Researcher: An arginine stands among the leucines and lysines on a helical face of our target, a YCII-related domain-containing protein from Dothideomycetes. The binder is a nanobody, and numbering is sequential along each chain.

The target is: MAPSSAAAERAPLQEWFVICPDFDGVLEKRLKVRPEHLSRLKQDPDDFWLWGGPMLEEPIQEGKSTPPKMKGSAMLVGARTREEVVERLKNDIYVSEGVWDWDKAQIFPFKSTLRKAL

The starting nanobody is: QVQLQESGGGLVQPGGSLRLSCAASGDLSRINSVGWYRQAPGHQRELVAVKNIFGATYYTESVKGRFTISRDNARKMVYLQMNSLKPEDTAVYYCNALEFLFGRRGRSIADYWGQGTQVTVSS

A model of the two together, with the target as the first chain:
Amino acid sequence: MAPSSAAAERAPLQEWFVICPDFDGVLEKRLKVRPEHLSRLKQDPDDFWLWGGPMLEEPIQEGKSTPPKMKGSAMLVGARTREEVVERLKNDIYVSEGVWDWDKAQIFPFKSTLRKAL
Amino acid sequence: QVQLQESGGGLVQPGGSLRLSCAASGDLSRINSVGWYRQAPGHQRELVAVKNIFGATYYTESVKGRFTISRDNARKMVYLQMNSLKPEDTAVYYCNALEFLFGRRGRSIADYWGQGTQVTVSS
């Protein structure tokens, strides 16, 4: 039997690595919606968003007038179950506004063993 | 903790220009997104312009080519240059910033708003 919401609250937190690709051609919409997407993160548990950022079509280049195009998001989240991850991310404004292509999202149980700032 | 204060609003004739300024009391280096919103009487607050940490910008359609958002982290300032102003640009303009607080107490995101500055474009 899969754990219920009540059972999830008793399990230890685990890390989940998530890739959420964007639909094709949605960069302007992503930019429009991004402030609200970020603002709504305040409502999430303090230990949900561990890191994250946009996946880019190409590396950032200093001196270029046009920043690189974003093509999706990658993130590490803290949650007790996969179902908690799905519930929060599937209901993100990026999904409801048609930025993230949820059918292509990938969620992996994860364990960080090395982290270092660039 | 960032506090935002707008200035530079006022009365201007159609076709004129204004530069709105938004002074921040805190460090802007961790600010992920800066933006300007406006609200006319009887209307919902609407996004005018936003600039993210990577420098990408979005402008609502009615201001494209006329307005430019910029930021100066050293001076702790966010700007909105408004050219070719029209009566429909009349509104209270609000500065907004979103900060990532990773590794800090409390929330991972903080949302800051200024008090607003009135822009009136009248013939």

How do they meet?

Modeller: Every structure I describe, and every gain, loss or tie, is computed rather than measured. That arginine, target R34, hydrogen-bonds to binder N32 in CDR1. CDR2 covers target L31, P35 and a nonpolar patch around I60, while CDR3 lies along target P35 to K42. Each variant is compared with the reference, the best design so far.

Researcher: What do S33→K and D111→S do to the nanobody?

Modeller: Their predicted effect is strongly negative, with no reliable pose. Binder D111 normally hydrogen-bonds to target S39 and forms a salt bridge with target K42. Serine removes that charge, while the new lysine would sit near the like-charged target R34. Either could be responsible.

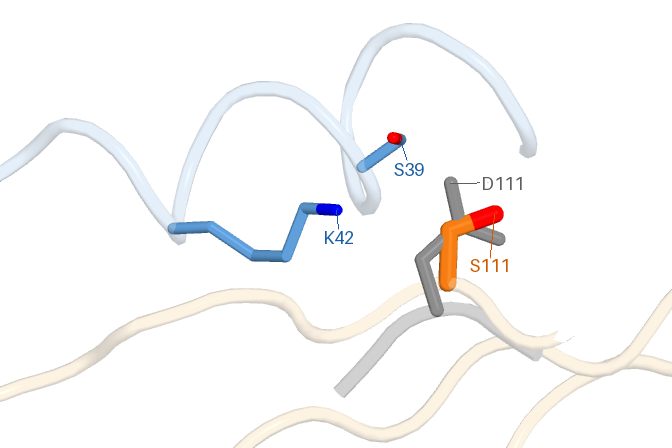
D111→S overlaid on the earlier pose, with the old side chain gray, the new one orange, and target S39 and K42 blue. Only one of the repeated predictions is pictured each time, with dashes for its possible hydrogen bonds; the discussion ignores those that don't recur across predictions.

Researcher: And I109→D?

Modeller: The predicted effect is large and negative. In CDR3, I109 rests against target L41 and K42, and with aspartate the nanobody cannot be placed confidently. Despite the nearby lysine, the position seems to need nonpolar packing more than an opposite charge.

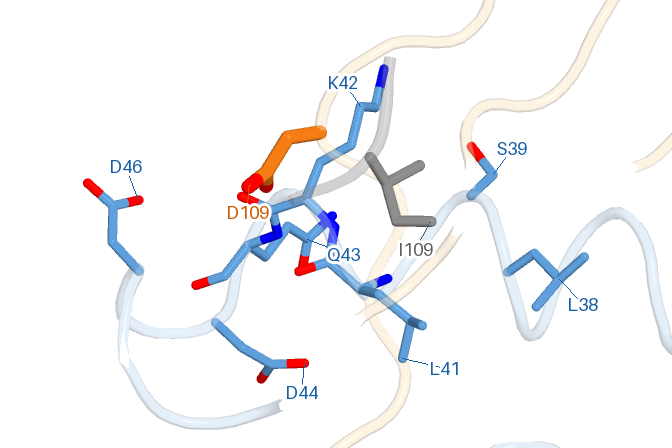
I109→D overlaid on the earlier pose, near target L41 and K42.

Researcher: What about A56→V with S108→L?

Modeller: Again the prediction is sharply negative, and the pose uncertain. Binder A56 fits against target L31 and P67, while binder S108 grazes target W49. Extra bulk may crowd either spot.

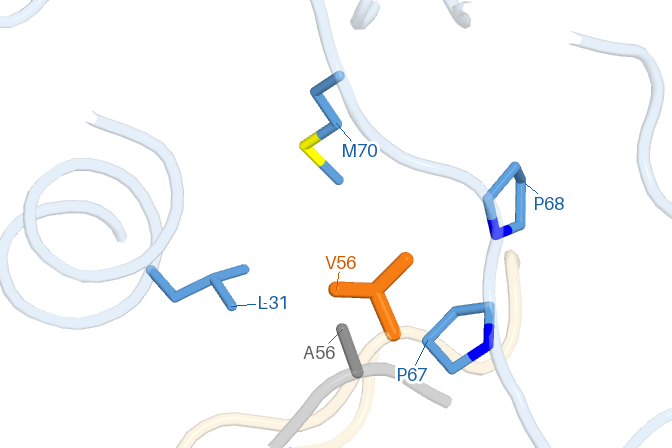
A56→V beside target L31, P67, P68 and M70.

Researcher: How does S33→T with L98→G fare?

Modeller: It has a strongly negative predicted effect, and no convincing pose emerges. Binder L98 covers target P35 and L38, which glycine has no side chain to do. Threonine, near target R34 and L38, may also contribute.

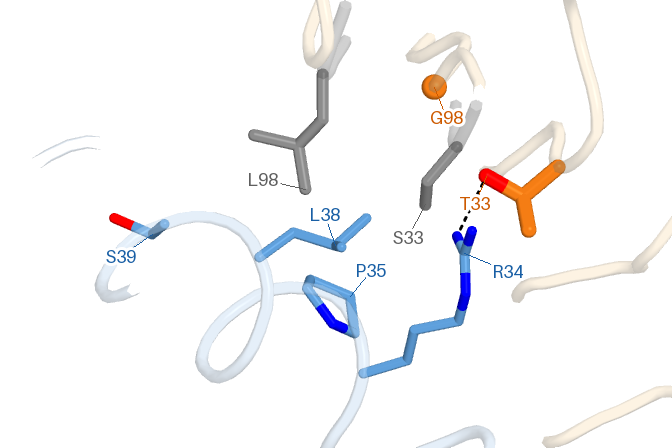
L98→G and S33→T with target R34, P35, L38 and S39.

Researcher: What happens with R107→F?

Modeller: The predicted effect is positive, making this the reference. The CDR3 arginine only brushes target K42 and D46. Phenylalanine settles against target L41, W49, L50 and W51, and its backbone hydrogen-bonds to that of W49. An aromatic ring apparently suits this hydrophobic surface.

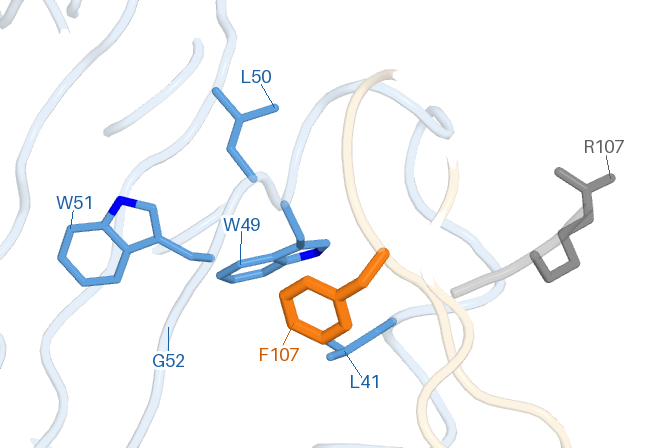
R107→F with the old binder overlaid on the new pose, near target L41, W49, L50 and W51.

Researcher: And F54→S?

Modeller: Strongly negative, in the prediction. Binder F54, in CDR2, lies against target P54 and I60. A small polar serine would leave that patch uncovered, which may explain why no dependable pose remains.

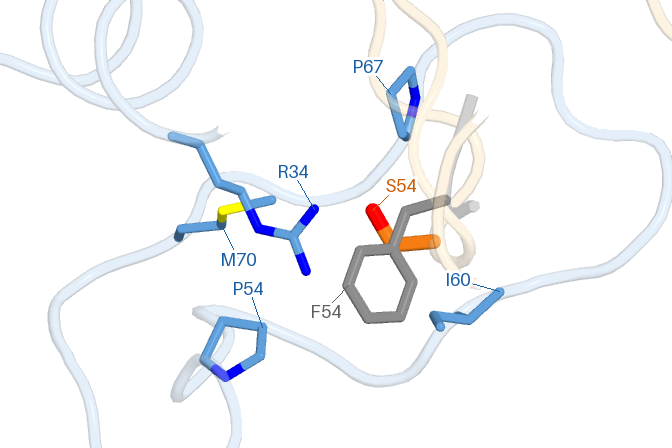
F54→S facing target P54, I60, P67 and M70.

Researcher: What about I53→F together with L98→I?

Modeller: The pair has a positive predicted effect, and both join the reference. Binder I98 keeps the contacts with target P35 and L38, and F53 skims target R34, where isoleucine has no steady partner. Elsewhere, binder F54 gains target L56, P67 and P68, while F107 loses its backbone hydrogen bond. CDR2 may be better seated, but neither substitution can be credited alone.

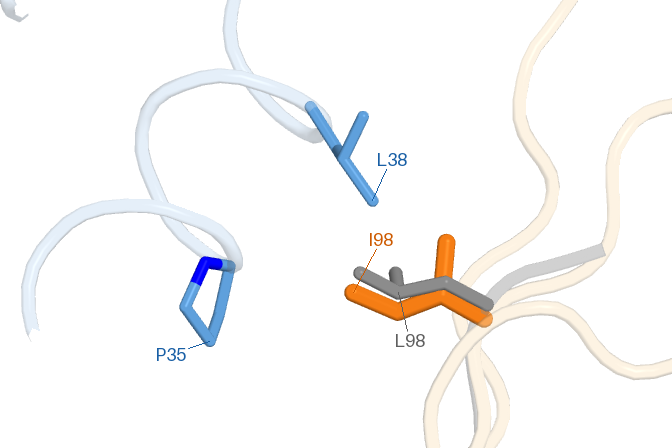
L98→I beside target P35 and L38.

Researcher: How about G55→A?

Modeller: The predicted effect is neutral, so glycine stays. Both residues make only glancing contact with target P67, and the added methyl seems to have little to do.

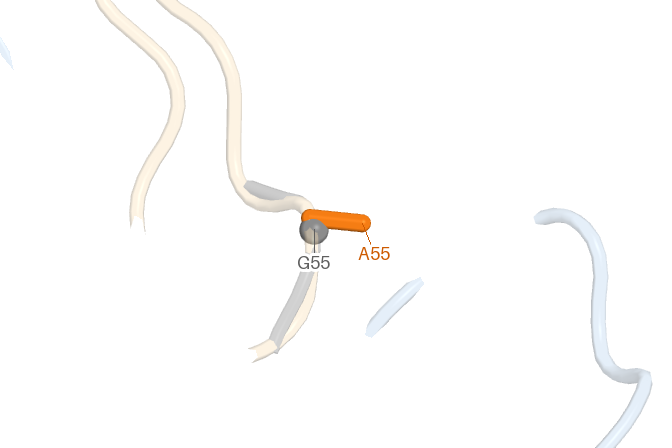
G55→A, with no target residue close enough to draw.

Researcher: And F53→I with G55→R?

Modeller: Here the predicted effect is negative. Binder position 53 loses its light touch on target R34, and the arginine merely grazes target Q61, K64 and P67. Binder A56 gains contact with target P67, but F54 loses both that proline and target L56. Poorer CDR2 packing is a plausible cause, arising from either substitution.

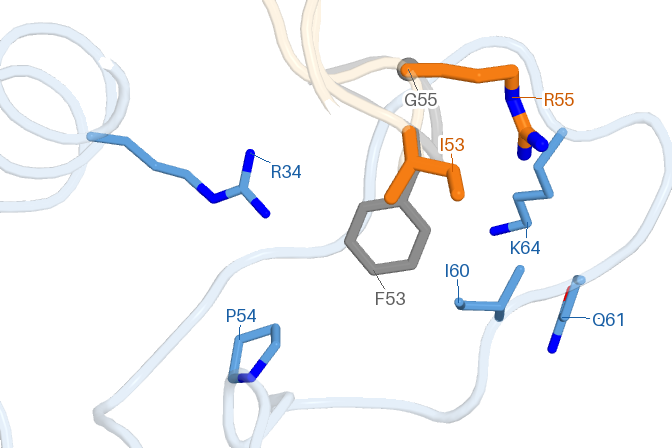
G55→R and F53→I with target R34, I60, Q61 and K64.

Researcher: What do G55→D and I98→Y give?

Modeller: A large negative predicted effect, without a trustworthy pose. Tyrosine may be too bulky where I98 meets target P35 and L38, although the new charge near target P67 could also matter.

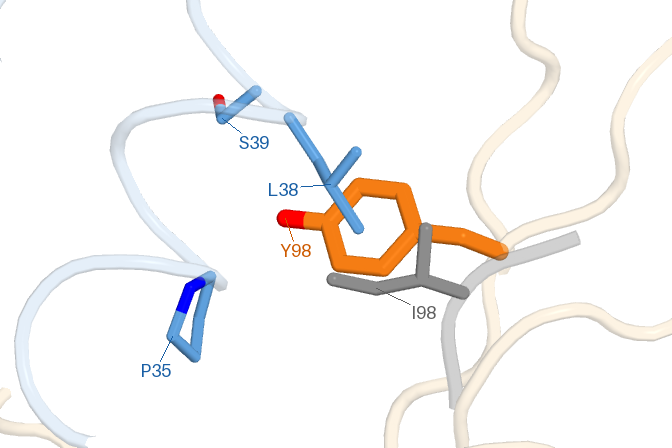
I98→Y near target P35, L38 and S39.

Researcher: What about F100→I?

Modeller: Its predicted effect is positive, and I100 enters the reference. The CDR3 phenylalanine leans on target L38, whereas isoleucine hardly reaches it. The contacts do not explain the gain.

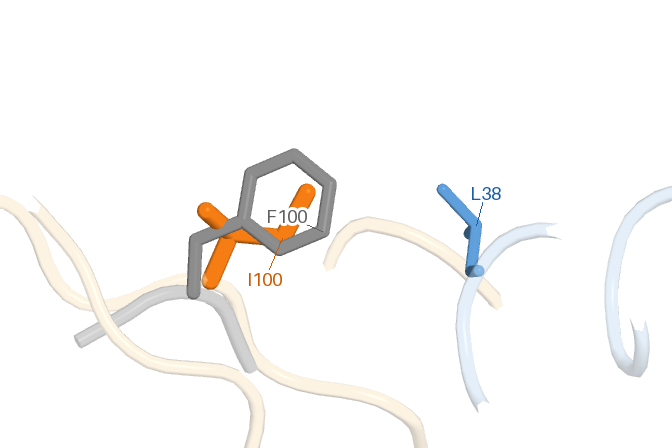
F100→I beside target L38.

Researcher: And V50→I with A56→I?

Modeller: The prediction is strongly negative. Binder I50 still meets target P35, and I56 extends from target L31 to L27 and P67. However, binder F53 loses the packing it has in this reference against target R34, F54 loses target P67, and D111 loses its hydrogen bond to target S39. The larger side chains may gain local contact by nudging the rest out of place.

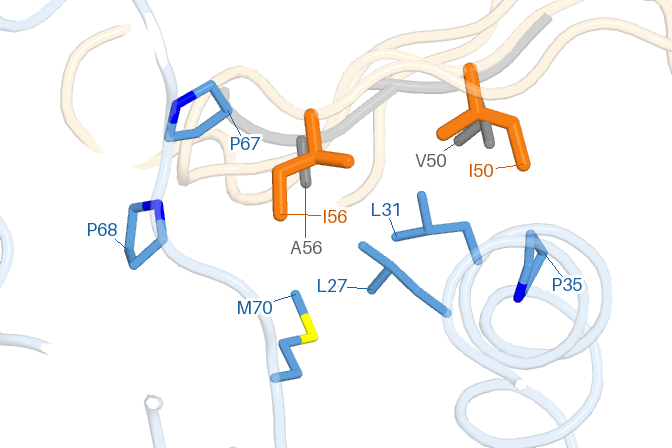
A56→I and V50→I with target L27, L31, P35 and P67.

Researcher: How do F53→V and F54→A fare?

Modeller: Their predicted effect is negative and large. Valine loses target R34. Binder F54 spans target P54, L56, I60, P67, P68 and M70, whereas alanine just brushes I60 and P67. Shrinking both probably removes too much hydrophobic surface.

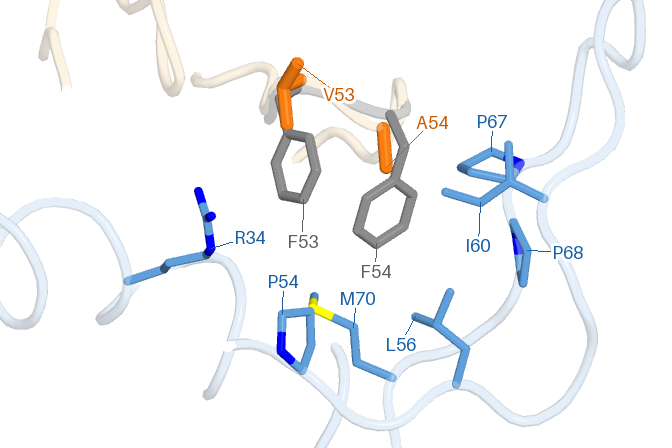
F54→A and F53→V with target R34, P54, I60, P67 and M70.

Researcher: What about N32→D with F54→L?

Modeller: The predicted effect is neutral, and the reference stands. Binder D32 replaces the hydrogen bond to target R34 with a salt bridge. Leucine retains only target I60 and M70, while binder F53 picks up target P54. The substitutions may offset each other, or each matter little.

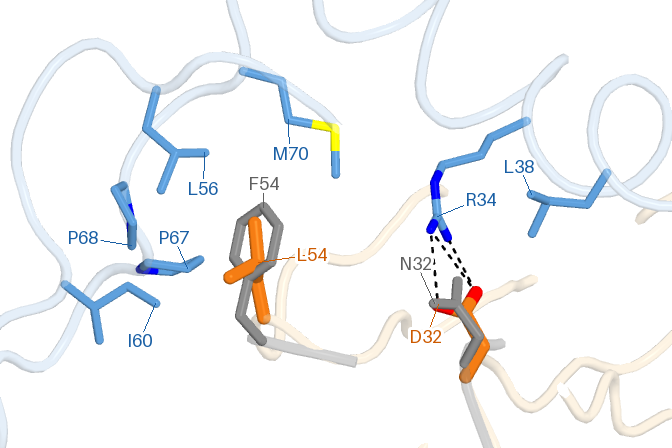
F54→L and N32→D with target R34, I60 and M70.

Researcher: And F54→L with L101→R?

Modeller: This pairing has a positive predicted effect and becomes the reference. Again binder L54 holds target I60 and M70, and F53 reaches target P54. Position 101, in CDR3, has no steady target contact before or after, so the contacts leave the gain unexplained, and neither substitution is isolated.

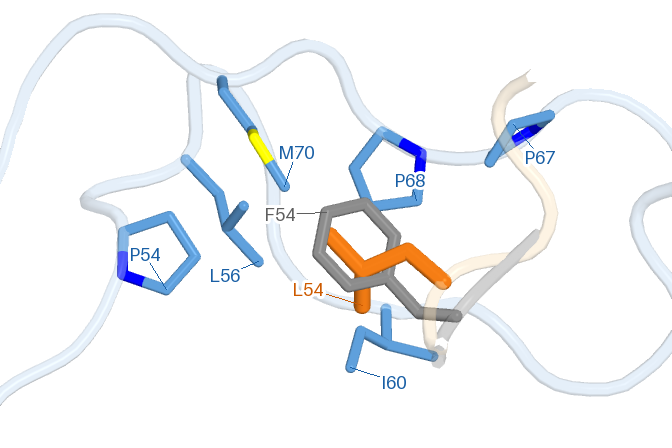
F54→L among target P54, L56, I60 and M70.

Researcher: Which design is best overall?

Modeller: That one, which is predicted to be far better than the start. It carries I53→F, F54→L, L98→I, F100→I, L101→R and R107→F.

Its sequence is: QVQLQESGGGLVQPGGSLRLSCAASGDLSRINSVGWYRQAPGHQRELVAVKNFLGATYYTESVKGRFTISRDNARKMVYLQMNSLKPEDTAVYYCNAIEIRFGRRGFSIADYWGQGTQVTVSS

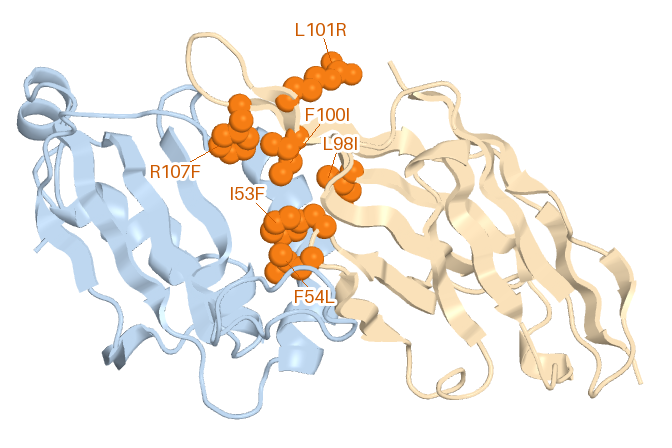
The final complex, with the target pale blue, the binder pale orange and side chains that differ from the start as orange spheres.

Researcher: What does this target want from a binder?

Modeller: The predictions favor hydrophobic side chains sized to each patch. Single substitutions give the clearest evidence: phenylalanine at binder 107 against target W49, isoleucine over aspartate at 109 against target L41 and K42, and isoleucine over phenylalanine at 100. They also favor a large nonpolar residue at 54, phenylalanine or leucine, over target I60. Paired substitutions suggest phenylalanine at 53, and leucine or isoleucine at 98 against target P35 and L38.

Around these, the favored design keeps binder N32 on target R34 and D111 on target S39 and K42. Binder Y58 lies across target E28, L31 and K32, and framework K64 pairs with target E28, though neither position is varied.

The predictions disfavor serine at 54 and aspartate at 109. Less certainly, because the substitutions come in pairs, they warn against enlarging A56, putting glycine or tyrosine at 98, and removing the charge of D111.